# Editing a minibinder against profilin

The target is profilin from Tetradesmus obliquus.

Target sequence: MVAGWSHTFSGLQERGLITGFAYITANGVSQPVTGPFVNECASGAASPQLQGIVAAAAAPEAPTSFDLWGTKLITLHHGNSCFMAVPTRSTGGGSNDGIVAVKAPNGVLLASFNKPTLPTIALTAVQEAAAAAFKRKRSPGDEGER

Starting binder sequence: SDESEENEIEFDRIIDGMYKLLRIMEKAGMHTLAKYLKSFIRDYKKEFDEDEDIDEDDVRYLRMTFYSVYIWMLRELRQ

Computed backbone of the complex, before any changes:
């Protein structure tokens, strides 16, 4: 059984609340990587654009706009440990996904979302999922005793 | 075209709504929310200031953004 963050985020994706996800740590790109993040992580490392977003999620300030997925995104929310941006328009043949980034103990969890998911719903769902996945102090194997 | 004109009208109505939210945020001391909304309005309008048609998806996405910001503002007001 796969446990922890990847199981939780796969569940969000199956429910249609997010369109993809990735987890970027000091050790690099964690598997699995899904949706629009696959191409951004194809080399085994996050693209420069994605690295900038990871840095912004942990920083006290975030850019007001940036490029990702061939589209310009504009930041709507930057909190203590989170960041959310939405696209303006497609500049190419890419998707019109927005992005949520949430700081986790060892890295940054990323999720993409698109219509009909409202940006604030995506942010809330991802924040709650990250909190649930990382509040445990036990190894994944210990869950069996409960 | 007639659809483009309808989209422009709705686009402008949503932007007007965002300016109303911005004024509420500023009066309520929600400076971080106001900062990002102000920047969004400026940059998003700039994407459409040139000679480009506004389609239904542009309007739909802008409307979804408006509702998201509105919900977030209400959450902050309830604190």
């Amino acid at each position: 059984m796969v446990a922890g963050w990847s199981h939780t985020f796969s569940g969000l994706q199956e429910r249609g609340l997010i369109t993809g996800f990735a987890y970027i740590t000091a050790n690099g790109v964690s598997q699995p990587v899904t949706g629009p993040f696959v191409n951004e992580c194809a080399s085994g490392a996050a693209s420069p654009q994605l690295q900038g977003i990871v840095a912004a999620a942990a920083a006290p300030e975030a850019p007001t706009s940036f490029d990702l997925w061939g589209t310009k995104l504009i930041t709507l929310h930057h909190g203590n440990s989170c960041f959310m941006a939405v696209p303006t328009r497609s500049t190419g043949g890419g998707s019109n996904d927005g992005i949520v980034a949430v700081k986790a103990p060892n890295g940054v969890l990323l999720a993409s979302f698109n219509k009909p998911t409202l940006p604030t719903i995506a942010l809330t769902a991802v924040q709650e999922a990250a909190a649930a996945a990382f509040k445990r102090k036990r190894s994944p194997g210990d869950e069996g005793e409960r | 075209s007639d659809e483009s004109e309808e989209n422009e009208i709705e686009f402008d109505r949503i932007i007007d709504g965002m300016y109303k939210l911005l004024r509420i945020m500023e009066k309520a001391g929600m400076h971080t929310l106001a900062k990002y909304l102000k920047s969004f309005i400026r940059d998003y309008k700039k994407e459409f200031d040139e000679d480009e048609d506004i389609d239904e998806d542009d309007v739909r996405y802008l409307r979804m953004t408006f509702y998201s910001v509105y919900i977030w503002m209400l959450r902050e007001l309830r604190q």

All structures and binding outcomes here are computed predictions, not measurements.

## 1. R42P in helix 2

Does R42P make the binder weaker or stronger?

Prediction: Much weaker. The binder's Arg42 only grazes the target's Thr64, yet with proline no reliable complex emerges. Proline lacks the backbone NH that a helix needs, so it probably distorts helix 2.

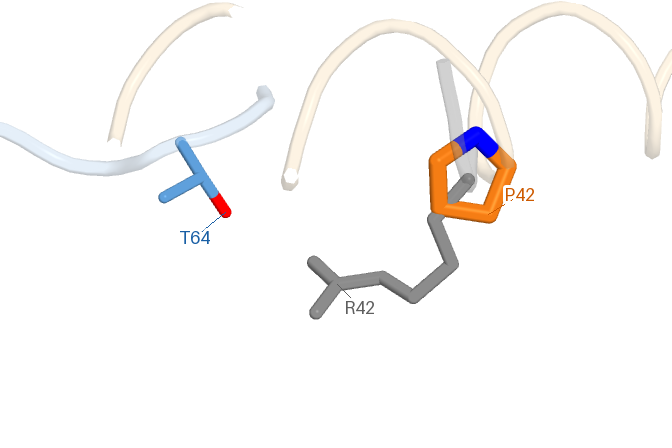
R42P overlaid on the earlier pose near Thr64, with the old side chain gray, the new one orange and target residues blue. These views use one predicted model apiece and draw its polar contacts as dashes; some don't hold up in repeat predictions, and the text doesn't count them.

## 2. Y36T in helix 2

Is Y36T worth synthesizing for tighter binding?

Prediction: No, it probably binds worse. The binder's Tyr36 rests against the target's Thr75 and His78, while the threonine variant's placement is uncertain. A short, branched side chain likely cannot cover the same surface.

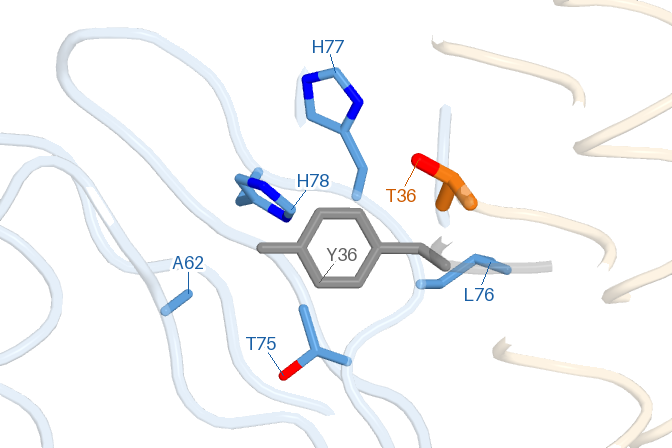
Y36T with target residues Ala62 and Thr75 to His78.

## 3. D53S in the loop before helix 3

Does D53S affect binding?

Prediction: It doesn't appear to. Binder residue 53 hydrogen-bonds to the target's Arg89 through its own backbone, which serine does equally well. The binder's Tyr61 shifts its hydrogen bond from the backbone of target Asn96 to that of Pro87. The starting design remains the running best.

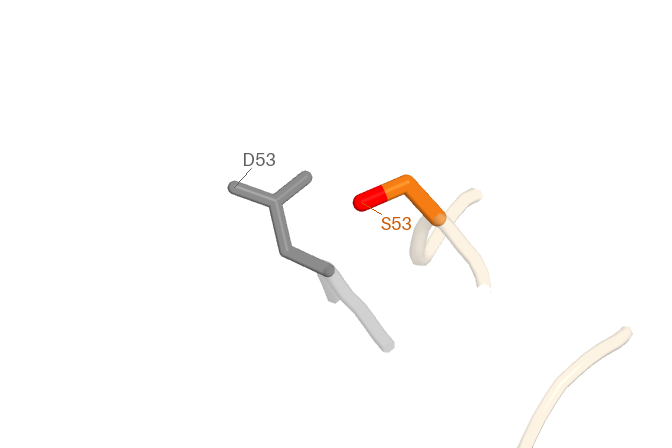
D53S, with no target residue close enough to draw.

## 4. T32S in helix 2

What's the verdict on T32S?

Prediction: Unfavorable, with much weaker binding. The binder's Thr32 only brushes the target's His78, but removing its methyl group leaves no dependable binding pose. So faint a contact does not explain the loss.

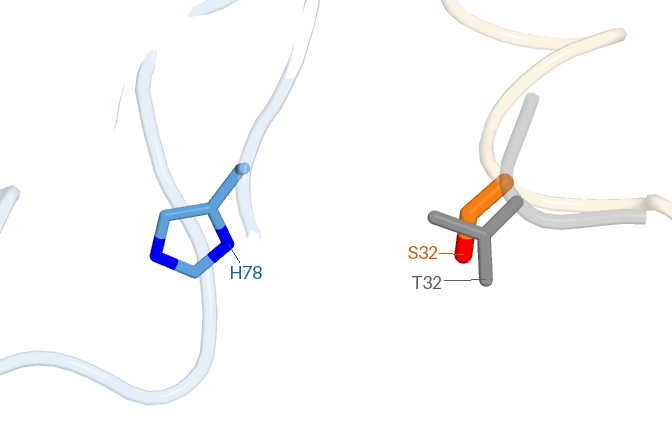
T32S overlaid on the earlier pose near target His78.

## 5. Y36Q in helix 2 and S68M in helix 3

Is binding weaker or stronger with Y36Q and S68M?

Prediction: Much weaker. The pair cannot be placed reliably on the target. Glutamine removes the ring lying on the target's Thr75 and His78. Methionine adds bulk where the binder's Ser68 fits against target Pro119 and Thr120 and hydrogen-bonds to the latter's backbone. Either edit could be responsible.

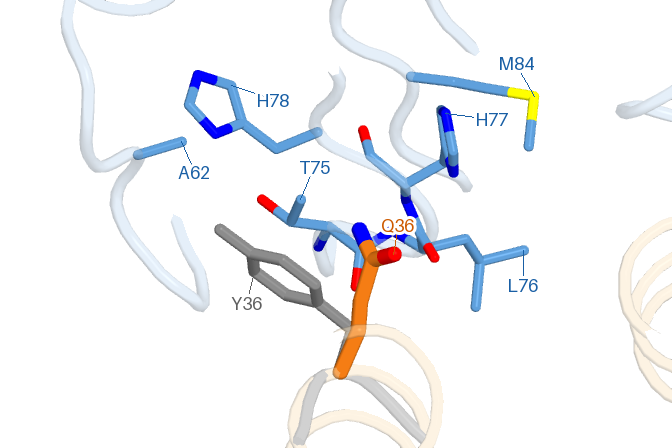
Y36Q overlaid on the earlier pose near target Ala62, Thr75 to His78 and Met84.

## 6. W72L in helix 3

Would W72L be worth making for a tighter binder?

Prediction: Yes, it likely binds much more tightly. The binder's Trp72 hydrogen-bonds to the target's His77 and lies against His77 and Leu123. Leucine gives up that bond and nestles against His77 and Thr120.

Elsewhere, the binder's Tyr36 gains a hydrogen bond to the backbone of target Ala62, and its Asp58 settles against target Arg89, although its Tyr61 leaves target Asn96. The smaller side chain may let the helices seat better. W72L joins the running best.

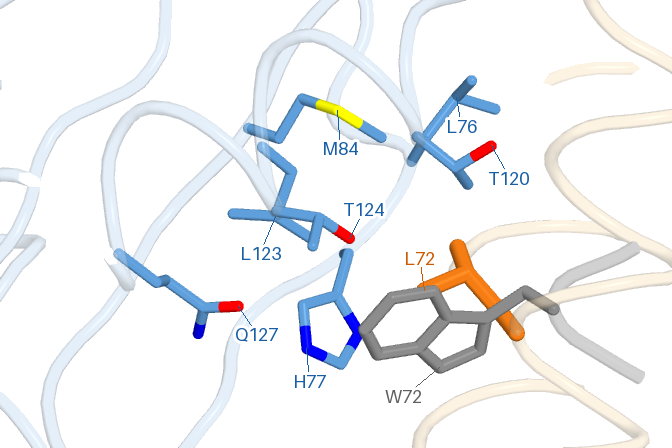
W72L among target residues including His77, Thr120 and Leu123.

## 7. Y36F in helix 2

Does Y36F change how well the binder holds?

Prediction: It seems to, as binding weakens. Phenylalanine keeps the ring against the target's Thr64, Thr75, Leu76 and His78, and also reaches His77. It lacks the hydroxyl that bonds to the backbone of target Ala62, which may account for the loss. The binder's Asp53 also drops its bond to target Arg89.

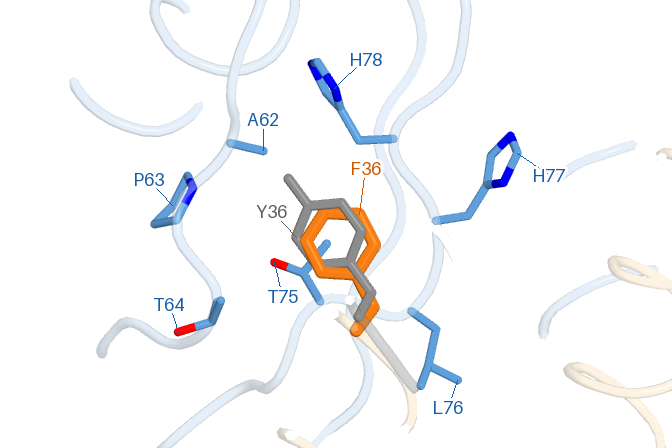
Y36F with target residues Ala62 to Thr64 and Thr75 to His78.

## 8. I54V in the loop and R60Q in helix 3

How do I54V and R60Q fare together?

Prediction: Indifferent, with no real change in binding. Binder residue 54 has no lasting target contact in either form. Glutamine removes the positive charge that the binder's Arg60 holds near the target's Lys115, but easing that repulsion brings no evident benefit in this pair. Neither edit is kept.

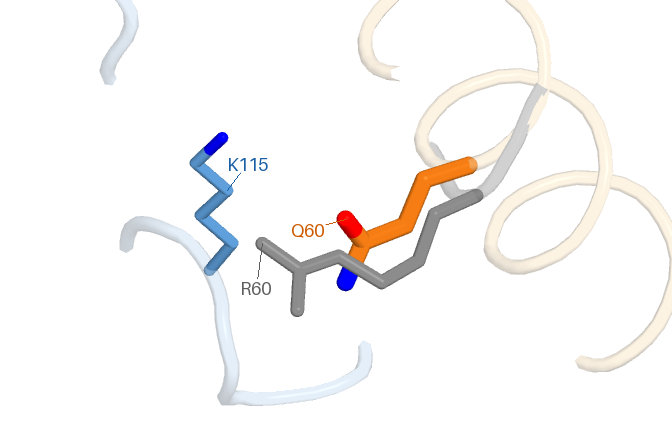
R60Q near target Lys115.

## 9. Y44E and E47P in helix 2

Weaker or stronger with Y44E and E47P?

Prediction: Much weaker. The binder's Tyr44 and Glu47 both lean on the target's Thr88, and the variant finds no convincing pose. Swapping a ring for a charge could spoil the packing, and proline could disturb the end of the helix. The trial cannot separate these effects.

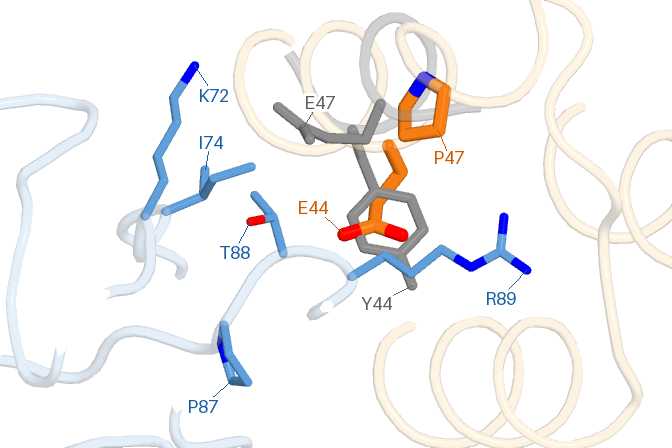
Y44E and E47P overlaid on the earlier pose near target Lys72, Ile74 and Pro87 to Arg89.

## 10. F48Q in the loop after helix 2

Is F48Q worth synthesizing to tighten binding?

Prediction: No, it probably binds worse. The binder's Phe48 lies against the target's Arg89, which glutamine scarcely reaches. The binder's Asp53 also loses its bond to that arginine, and its Asp58 stops packing there. A hydrophobic residue may help hold this loop in shape.

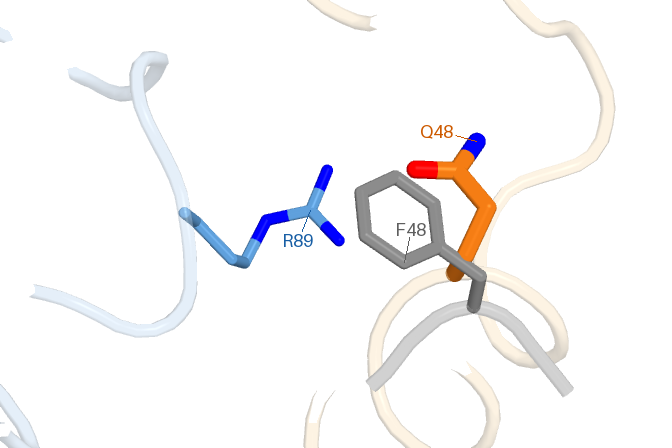
F48Q beside target Arg89.

## 11. M64D in helix 3

Does M64D alter binding?

Prediction: It doesn't appear to. The binder's Met64 spans the target's Lys115, Pro116 and Leu118, while the shorter, charged aspartate keeps only Leu118. Methionine's wider reach seems dispensable, though the edit is not kept.

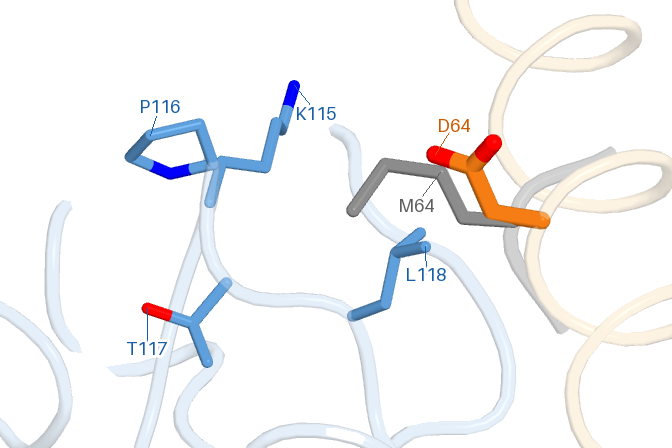
M64D with target residues Lys115 to Leu118.

## 12. Y36K in helix 2

What's the binding verdict on Y36K?

Prediction: Unfavorable, with much weaker binding. The binder loses both the ring covering the target's Thr64, Thr75, Leu76 and His78 and the hydroxyl bonded to Ala62, and no trustworthy pose remains. Flexible, charged lysine is probably a poor substitute for that flat surface.

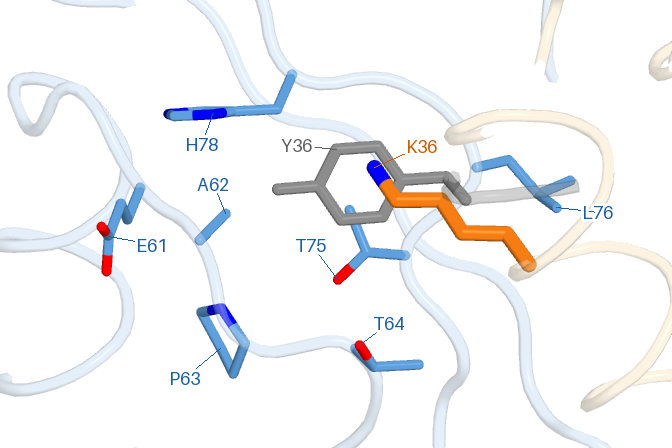
Y36K with target residues Glu61 to Thr64, Thr75, Leu76 and His78.

## 13. D43E in helix 2 and T65I in helix 3

Do D43E and T65I make the binder weaker or stronger?

Prediction: Stronger. The binder's Glu43 keeps aspartate's contact with the target's Ile74 and, being longer, forms a salt bridge with Lys72. The binder's Ile65 keeps threonine's contact with target Leu76 and adds Val86, replacing a hydroxyl with hydrocarbon on a nonpolar patch.

Both edits make chemical sense, but neither can take the credit alone. The gain comes even though the binder's Asp53 loses its bond to target Arg89. Both enter the running best.

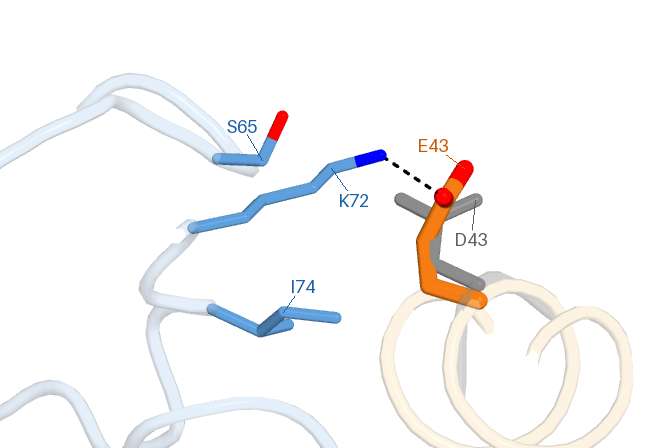
D43E with target residues Ser65, Lys72 and Ile74.

## 14. F48I in the loop and S68I in helix 3

Is the variant with F48I and S68I worth making?

Prediction: Probably not, since binding looks unchanged. The binder's Ile48 largely gives up phenylalanine's contact with the target's Arg89. Its Ile68 still touches target Pro119 and Thr120 but cannot make serine's hydrogen bond. Neighboring contacts rearrange, so gains and losses may cancel.

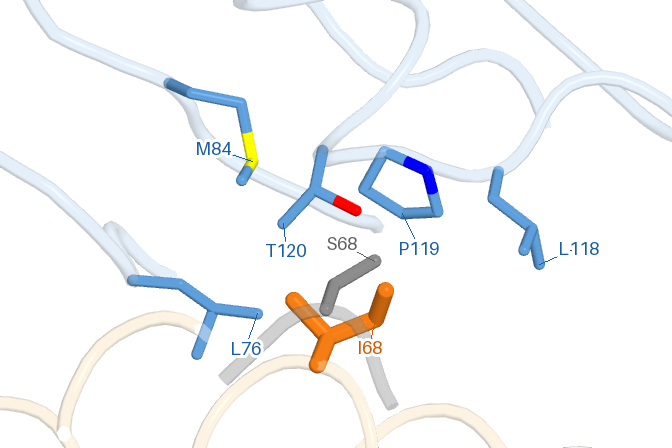
S68I with target residues Leu76, Met84 and Leu118 to Thr120.

## 15. F48W and E52K in the loop

Do F48W and E52K affect binding?

Prediction: They don't appear to. The binder's Trp48 rests on the target's Arg89 as phenylalanine does, while its Lys52 abandons glutamate's salt bridge to that arginine. Either the bridge matters little or the larger ring compensates. The running best stays as it is.

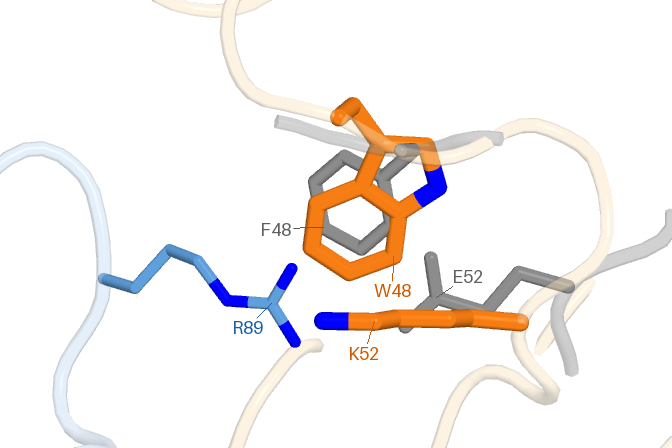
F48W and E52K near target Arg89.

## 16. D58E in helix 3

What's the verdict on D58E?

Prediction: Favorable, with stronger binding. The binder's Asp58 already forms a salt bridge with the target's Arg89. Glutamate keeps it, lies along the arginine and hydrogen-bonds to the backbone of target Ser90, so the extra reach probably helps.

The binder's Phe40 also gains contact with target Thr88. Meanwhile its Phe48 leaves target Arg89 and its Tyr36 loses the bond to target Ala62, suggesting that neither contact is essential. D58E is carried forward.

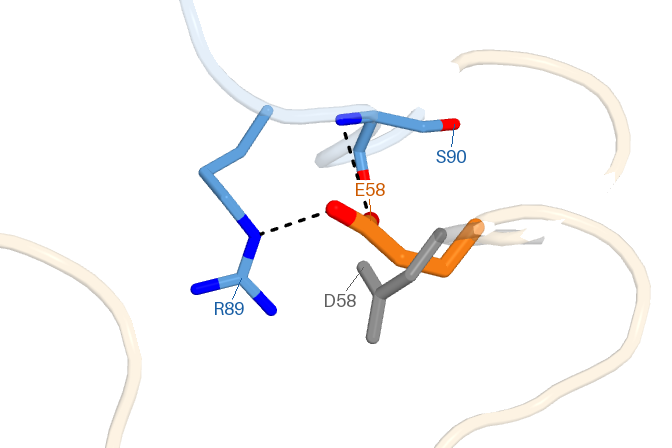
D58E with target residues Arg89 and Ser90.

## 17. Y67L in helix 3

Is the binder weaker or stronger with Y67L?

Prediction: Neither. Binder residue 67 makes no sustained target contact as tyrosine or leucine, and both are compatible with a helix. The edit is set aside.

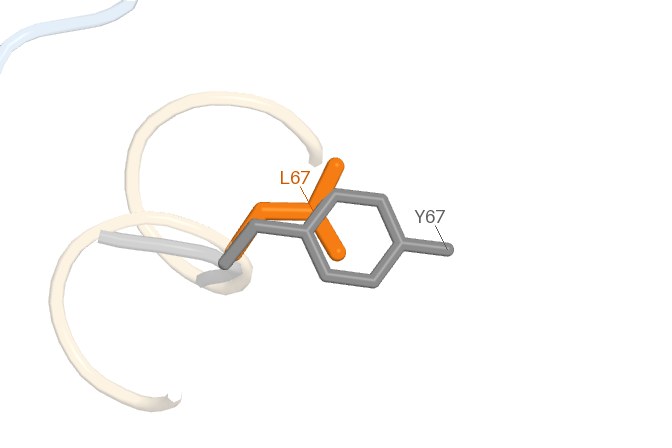
Y67L, with no target residue near enough to draw.

## 18. S39A in helix 2

Is S39A worth synthesizing for a tighter hold?

Prediction: Probably not, as binding looks the same. Both serine and alanine only skim the target's Thr64 and Ile74, so the hydroxyl seems to contribute little. The binder keeps Ser39.

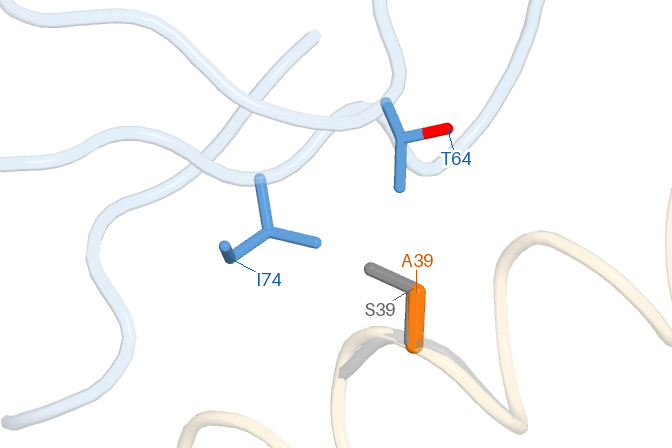
S39A with target residues Thr64 and Ile74.

## 19. Y44F in helix 2

Does Y44F influence binding?

Prediction: It doesn't appear to. Either ring lies against the target's Thr88 and Arg89, suggesting that the hydroxyl of the binder's Tyr44 is optional here. The running best is unchanged.

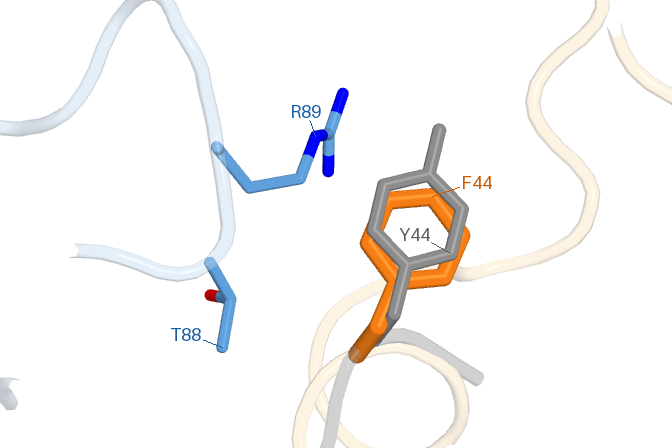
Y44F with target residues Thr88 and Arg89.

## The best design

The overall best carries D43E, D58E, T65I and W72L. It has a confidently modelled interface and is predicted to bind much more strongly than the start.

Final sequence: SDESEENEIEFDRIIDGMYKLLRIMEKAGMHTLAKYLKSFIREYKKEFDEDEDIDEDEVRYLRMIFYSVYILMLRELRQ

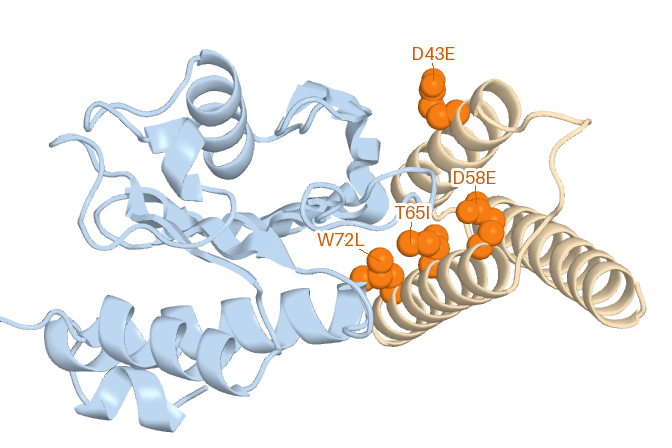
The final complex, with the target pale blue, the binder pale orange and side chains that differ from the start as orange spheres.

## What this target wants from a binder

The predictions favor binder helices 2 and 3 lying across the target's strand residues Ile74 to His78 and Val86. On that surface they favor tyrosine at binder position 36 over every replacement tried, and leucine over tryptophan at 72, the largest gain. The binder's Phe40, Ile65 and Val69 cover the nonpolar patch around target Leu76.

At the charged edges, the predictions favor the longer reach of glutamate: at binder position 58 for target Arg89 and Ser90, and possibly at 43 for target Lys72, an edit tested only alongside T65I. Either tyrosine or phenylalanine serves at binder position 44, against target Thr88 and Arg89. The binder's Tyr61 bonds to the backbone of target Pro87, and its Ser68, Ile71 and Arg75 meet the target helix around Thr120, though these roles are not tested individually.

Binder positions 39, 53, 64 and 67 tolerate the edits tried. The predictions argue against proline in helix 2, replacing Tyr36, putting glutamine at 48, and trimming Thr32 to serine, however minor its contact looks.